# Shaping an antibody against an Ignicoccus thioredoxin domain

A loop tryptophan is the most distinctive residue of this site on the thioredoxin domain-containing protein from Ignicoccus. The binder facing it is an antibody Fv. All structures and binding effects described here are computed, not measured.

Target: MITSYEEFEEKIKEGVSVVVFTAEWVPASKRLVEKLVEYLENFKVKVIEVDVAMAPRVMSEERVFIIPTVKVYLNGKVVITQEDTTGNVAVDAEHLRRALKEVMKRKGVPLR

Starting design: VH: EVQLVQSGAEVKKPGESLKISCKGSGYTFTNYLLGWVRQMPGEGLEWLGIIFPASSKAKYSPSFQGQVTISVDKSINTAYLHWSSLKASDTAMYFCARNSGPIGPDKASFQWYDPWGQGTLVTVSS VL: EIQMTQSPSTLSASVGDRVTITCRASQSIRDFLAWYQQKPGKAPKLLIYKASTLQSGVPSRFSASGSGTEFTLTISGLQPDDFATYYCQQESFVGGAFGQGTKVEIK

Computed backbone of the complex, before any changes:
Amino acid sequence: MITSYEEFEEKIKEGVSVVVFTAEWVPASKRLVEKLVEYLENFKVKVIEVDVAMAPRVMSEERVFIIPTVKVYLNGKVVITQEDTTGNVAVDAEHLRRALKEVMKRKGVPLR
Amino acid sequence: EVQLVQSGAEVKKPGESLKISCKGSGYTFTNYLLGWVRQMPGEGLEWLGIIFPASSKAKYSPSFQGQVTISVDKSINTAYLHWSSLKASDTAMYFCARNSGPIGPDKASFQWYDPWGQGTLVTVSS
Amino acid sequence: EIQMTQSPSTLSASVGDRVTITCRASQSIRDFLAWYQQKPGKAPKLLIYKASTLQSGVPSRFSASGSGTEFTLTISGLQPDDFATYYCQQESFVGGAFGQGTKVEIK
Repeated sequence: MITSYEEFEEKIKEGVSVVVFTAEWVPASKRLVEKLVEYLENFKVKVIEVDVAMAPRVMSEERVFIIPTVKVYLNGKVVITQEDTTGNVAVDAEHLRRALKEVMKRKGVPLR
Repeated sequence: EVQLVQSGAEVKKPGESLKISCKGSGYTFTNYLLGWVRQMPGEGLEWLGIIFPASSKAKYSPSFQGQVTISVDKSINTAYLHWSSLKASDTAMYFCARNSGPIGPDKASFQWYDPWGQGTLVTVSS
Repeated sequence: EIQMTQSPSTLSASVGDRVTITCRASQSIRDFLAWYQQKPGKAPKLLIYKASTLQSGVPSRFSASGSGTEFTLTISGLQPDDFATYYCQQESFVGGAFGQGTKVEIK
């Protein structure tokens, strides 16, 4: 479990990282992590959970205002921010998966 | 109808322990985050920490980490602020306040404080 | 670690005046800002949430605007009941920084 900003920075610094900001009082945010692991299993990406109660500095430094928020980082720089989840985790994960494919295609970054 | 009622004023000496309380009523206690705020005499508001009553997990401002303990007793809808050894610099008004922003199982956004408890004056004098 | 800076620290005003208080965030907080009123010896009272939404029961002479890093609270036609200290706060799940406060005094 990530608890420091330094640990977070190290985990996202290389490659494609799909970061889900979660909280225990928002159960759908926890289920979204599991669904994204499933839906992105064939992609060369890291799915990372940040529980905002466990890592409040990561929440503040990354300017997370809504739970869940999904941020996709490419080599440590944010390229997607998704704050419009519905609570239907299958729908939300599919939406993120399609956005990931489109953005990475435009940037010339292979997901395989 | 939604109320936070705090325990009464306290006069203590340095080195004594103290636990003050904040009892919630008129709402489902475990569905809302509860914060503690300090106001030193003649000064502004300072956030001390917050507790998640459903999990009993507390988080603290970096400035107050290790100085106080926040806890809950869910069976009586009550949160506590606890000092094991008071200092003169702990003299202040202490407020509890309920987080009022949208909290739901599917999504949550940023929160504000409403309502507030009436305050507990803690005086620590040598 | 967002810091909130209010200005002015104190202002003197007369009944009927238009008063403006400013709050600045050290980095963008979008519209996640609340305003509180506090009278001596009393708990703070919520006036405004989400930068501009008036809490139920708050008189319409109070208004607020802003987003990002710059926010204002305005009292149009100051009344005797409005002499108090005003605080902004970043709305946050875990914590939330308060501004230093602005005391509105008679004169």

Numbering is sequential along each chain rather than by an antibody scheme. The tryptophan, target W25, initially meets heavy-chain L33, F52 and I103 and light-chain F93. Target F65 meets heavy-chain F110 and light-chain R30 and F32.

## Heavy-chain P105F + D106Q

In CDR-H3, P105 makes a backbone hydrogen bond with target A28, and D106 rests against target G87. The changes are predicted to be tolerated, without gain, so the starting sequence remains the working design. Both contacts persist, and F105 also reaches target P27.

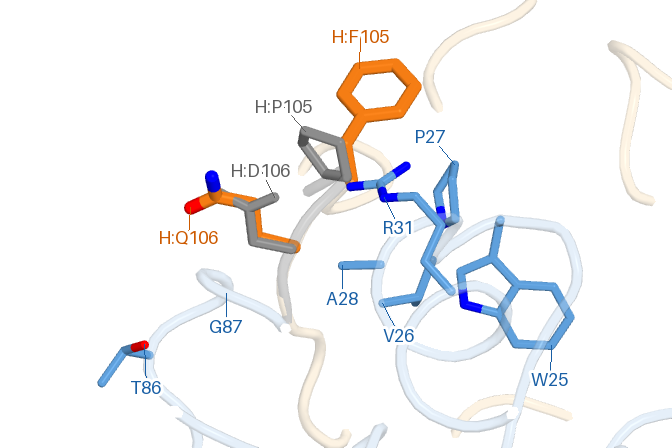
Heavy-chain P105F + D106Q near target P27, A28 and G87, with old side chains gray, new ones orange and target residues blue. Each close-up shows one of several predicted models, with close polar atoms joined by dashes; a bond that most other predictions lack is treated as absent in the text.

## Heavy-chain D106V + F110P + light-chain S92D

D106 touches target G87, while F110, also in CDR-H3, contacts target V64 and F65 and bonds to the F65 backbone. S92 in CDR-L3 grazes target M59. This candidate ranks far lower. It cannot be placed reliably on the target, so contacts cannot identify the cause.

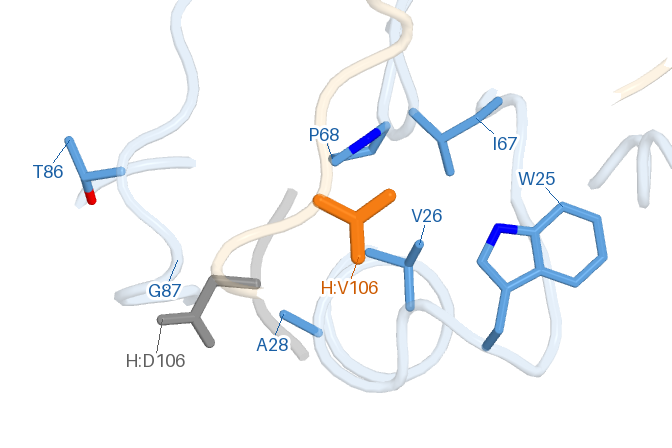
Heavy-chain D106V, overlaid on the earlier pose near target A28 and G87.

## Heavy-chain G104E + D106T

G104 in CDR-H3 brushes target W25 and V26, and D106 meets target G87. Predicted binding is improved, making this the working design. E104 remains peripheral, while T106 contacts both A28 and G87 of the target, perhaps helped by its branched shape, though neither change is tested alone. Two hydrogen bonds to the target backbone disappear: heavy-chain K107 to E83, and heavy-chain F110 to F65.

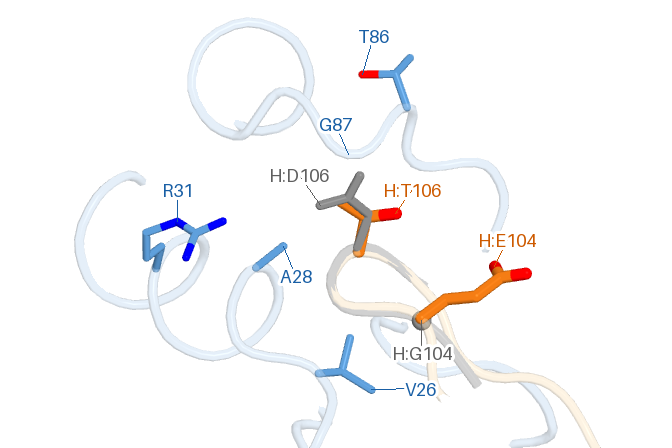
Heavy-chain G104E + D106T beside target V26, A28 and G87.

## Heavy-chain T106S + light-chain F32V

T106 sits against target A28 and G87, and F32 in CDR-L1 against target F65. The pair is predicted to bind worse. S106 only skims the surface, while V32 still reaches F65. Both side chains shrink, so poorer packing is a plausible cause.

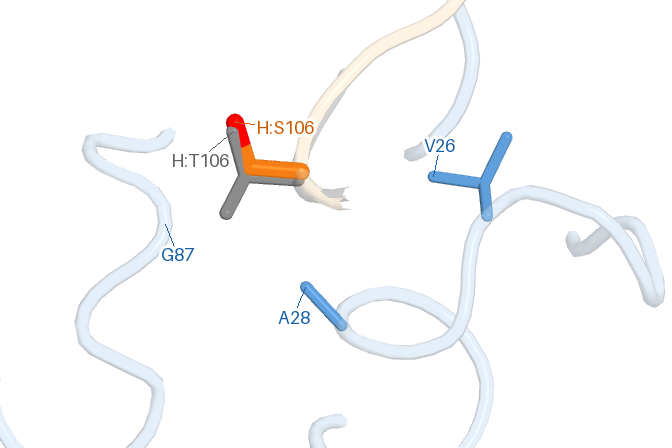
Heavy-chain T106S near target V26, A28 and G87.

## Heavy-chain I103N + P105R + light-chain F93Y

In CDR-H3, I103 contacts target W25 and P105 bonds to target A28. F93 in CDR-L3 now spans target W25, M59, F65, I66 and I67. Predicted binding is sharply reduced. N103 has no stable contact, Y93 retains only W25 and I67, and R105 keeps the bond while adding target P27. Lost hydrophobic packing may outweigh the contacts gained elsewhere.

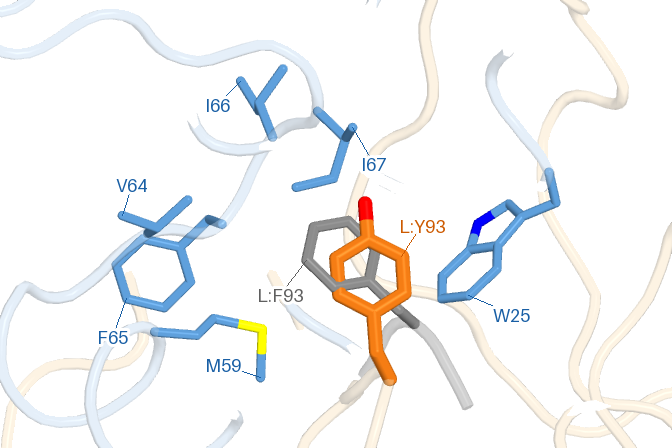
Light-chain F93Y among target W25, M59, F65 and I67.

## Heavy-chain G101I + P105G

G101 in CDR-H3 has no lasting target contact, whereas P105 bonds to target A28. The candidate ranks lower. I101 gains no contact and G105 keeps the bond, leaving the result unexplained, although altered loop flexibility is possible.

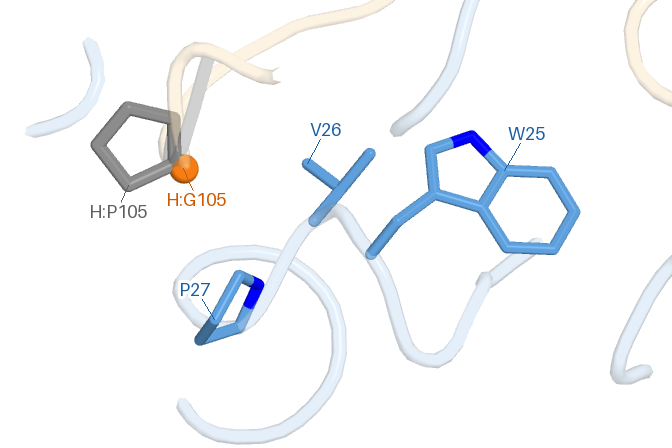
Heavy-chain P105G beside target W25, V26 and P27.

## Light-chain F93L + V94I

F93 covers the hydrophobic patch around target W25, M59 and I67, and its neighbour V94 touches W25. The changes are predicted to be advantageous and enter the working design. L93 contacts M59 and I67, while I94 meets W25. The aliphatic pair may fit better even though position 93 touches fewer residues.

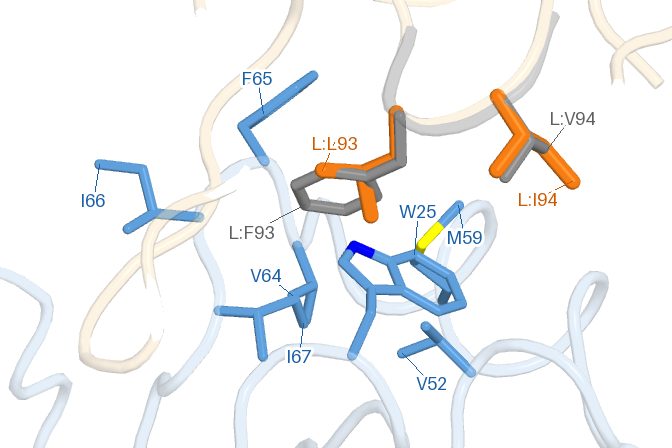
Light-chain F93L + V94I with target W25, M59 and I67.

## Heavy-chain F52W + P105F

F52 in CDR-H2 lies against target W25, and P105 bonds to target A28. This pair is predicted to be severely damaging. Yet the old contacts survive, W52 adds target E24 and F105 adds target P27. Since P105F is tolerated in the first candidate, suspicion falls on the bulky tryptophan, but the contacts do not explain the loss.

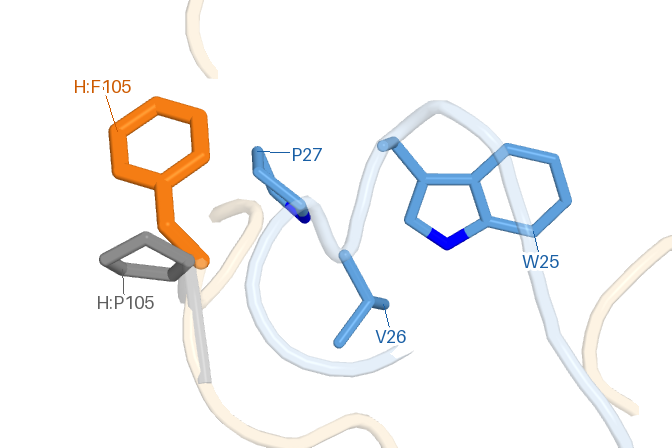
Heavy-chain P105F near target W25, V26 and P27.

## Heavy-chain F52P + light-chain F32P

These phenylalanines meet target W25 and F65, respectively. Predicted binding is reduced. P52 still touches W25 and nearby heavy-chain residues gain contacts, but P32 loses F65. Removing aromatic surface or constraining the loops could be responsible.

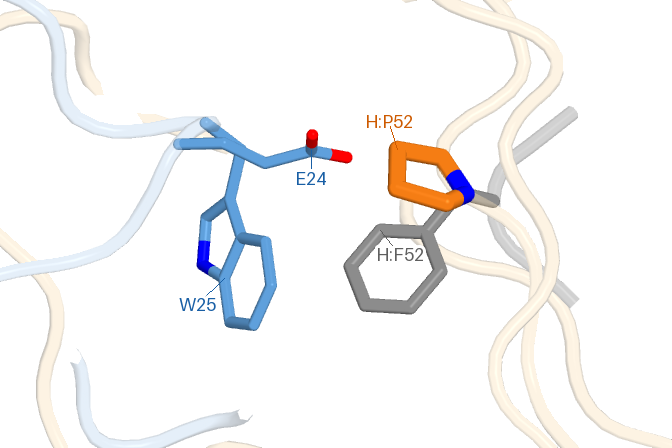
Heavy-chain F52P beside target E24 and W25.

## Heavy-chain L33F + F52Y + S109T

L33 in CDR-H1 no longer contacts the target consistently. F52 meets target W25, and S109 in CDR-H3 brushes target F65 and I66. The candidate ranks higher and becomes the working design. F33 reaches W25, while Y52 and T109 preserve the earlier contacts. Added aromatic packing is a likely contributor, though no change is isolated.

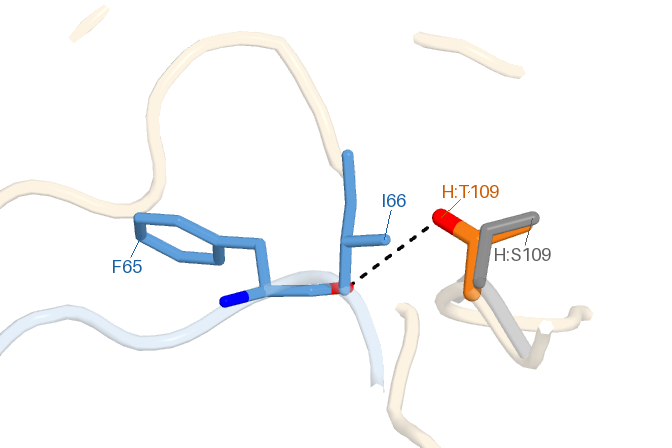
Heavy-chain S109T near target F65 and I66.

## Heavy-chain K107G + A108P

In CDR-H3, K107 leans on target I66, and A108 shares a backbone hydrogen bond with target I67. The candidate is predicted to bind far worse. No dependable binding geometry emerges. Proline lacks an amide hydrogen and may disrupt the backbone pairing, while glycine removes a packing side chain.

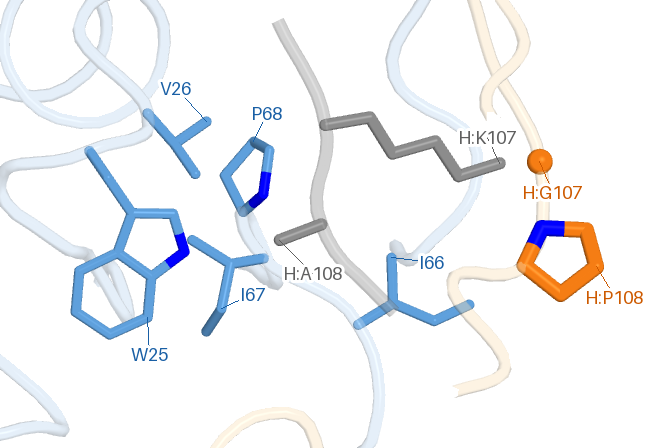
Heavy-chain K107G + A108P, overlaid on the earlier pose near target I66 and I67.

## Heavy-chain F33L + P105G + F110D

F33 contacts target W25, P105 bonds to target A28, and F110 touches target F65. Together the changes rank much lower. All three contacts remain, and D110 even restores the backbone bond to F65. Placing charge against a hydrophobic ring, loosening the loop or shrinking residue 33 could each contribute.

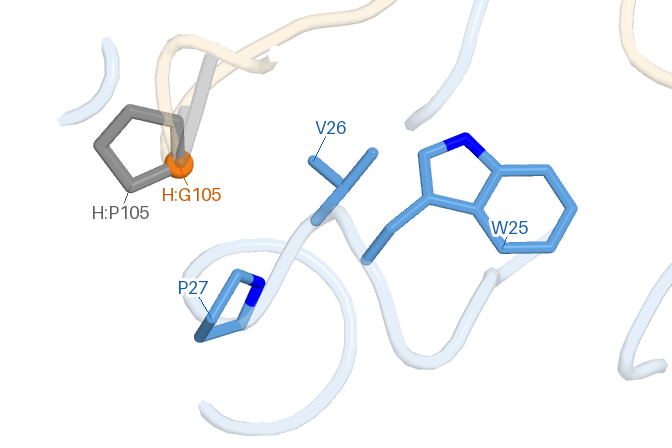
Heavy-chain P105G with target W25, V26 and P27.

## Heavy-chain F110P

F110 rests against target F65. This single change is predicted to bind better and joins the working design. P110 keeps the contact and may stiffen the loop. The same change appears in the much lower-ranked second candidate, but with other changes and a parent that still has the backbone bond to F65. Here proline has no such bond to disturb.

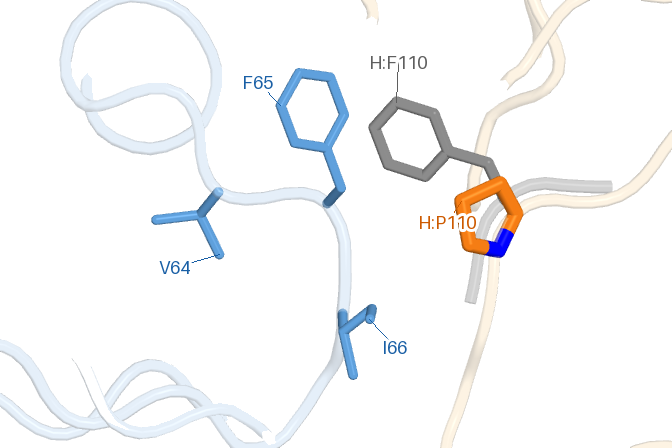
Heavy-chain F110P beside target V64, F65 and I66.

## Heavy-chain E104Y + light-chain R30N

E104 grazes target W25 and V26. R30 in CDR-L1 lies against target F65 and forms a salt bridge with target E83. Predicted binding is greatly reduced, and the antibody's placement becomes uncertain. Short, neutral asparagine cannot replace that salt bridge, although the tyrosine may also matter.

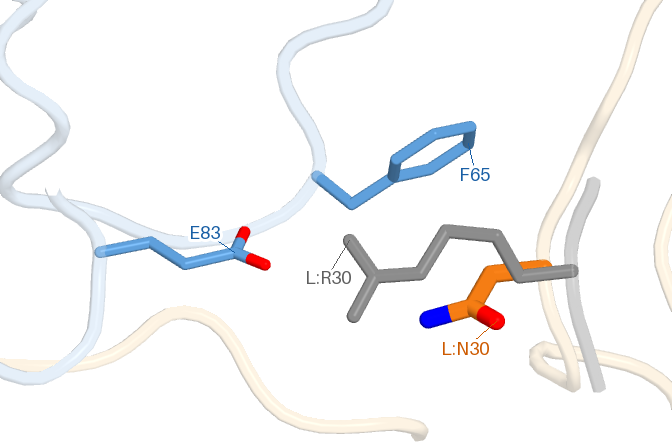
Light-chain R30N near target F65 and E83.

## The resulting design

The best design carries heavy-chain L33F + F52Y + G104E + D106T + S109T + F110P and light-chain F93L + V94I. It ranks far higher than the start, with a confidently modelled interface.

Final design: VH: EVQLVQSGAEVKKPGESLKISCKGSGYTFTNYFLGWVRQMPGEGLEWLGIIYPASSKAKYSPSFQGQVTISVDKSINTAYLHWSSLKASDTAMYFCARNSGPIEPTKATPQWYDPWGQGTLVTVSS VL: EIQMTQSPSTLSASVGDRVTITCRASQSIRDFLAWYQQKPGKAPKLLIYKASTLQSGVPSRFSASGSGTEFTLTISGLQPDDFATYYCQQESLIGGAFGQGTKVEIK

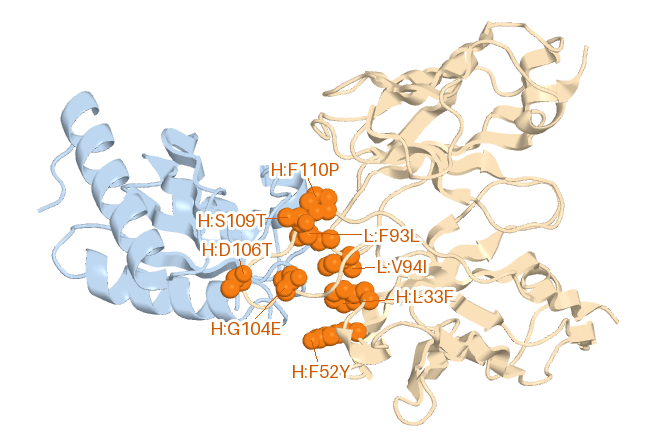
The final complex, with the target pale blue, the binder pale orange and changed side chains as orange spheres.

## What this target wants

The predictions favor surrounding target W25 with aromatic rings at heavy-chain 33 and 52 and isoleucines at heavy-chain 103 and light-chain 94. Around target F65, they favor heavy-chain P110, light-chain F32 and L93, and light-chain R30, which also pairs with target E83. Heavy-chain K57 adds a salt bridge to target E24.

In CDR-H3, the favored arrangement keeps backbone bonds from P105 and A108 to target A28 and I67, with threonine at 106 and lysine at 107 providing packing.

Lower-ranked candidates suggest avoiding glycine at heavy-chain 105 or 107, proline at 108, tryptophan or proline at 52, and small polar replacements at heavy-chain 103 or 110 or light-chain 30. Each warning comes from combined changes and remains an inference.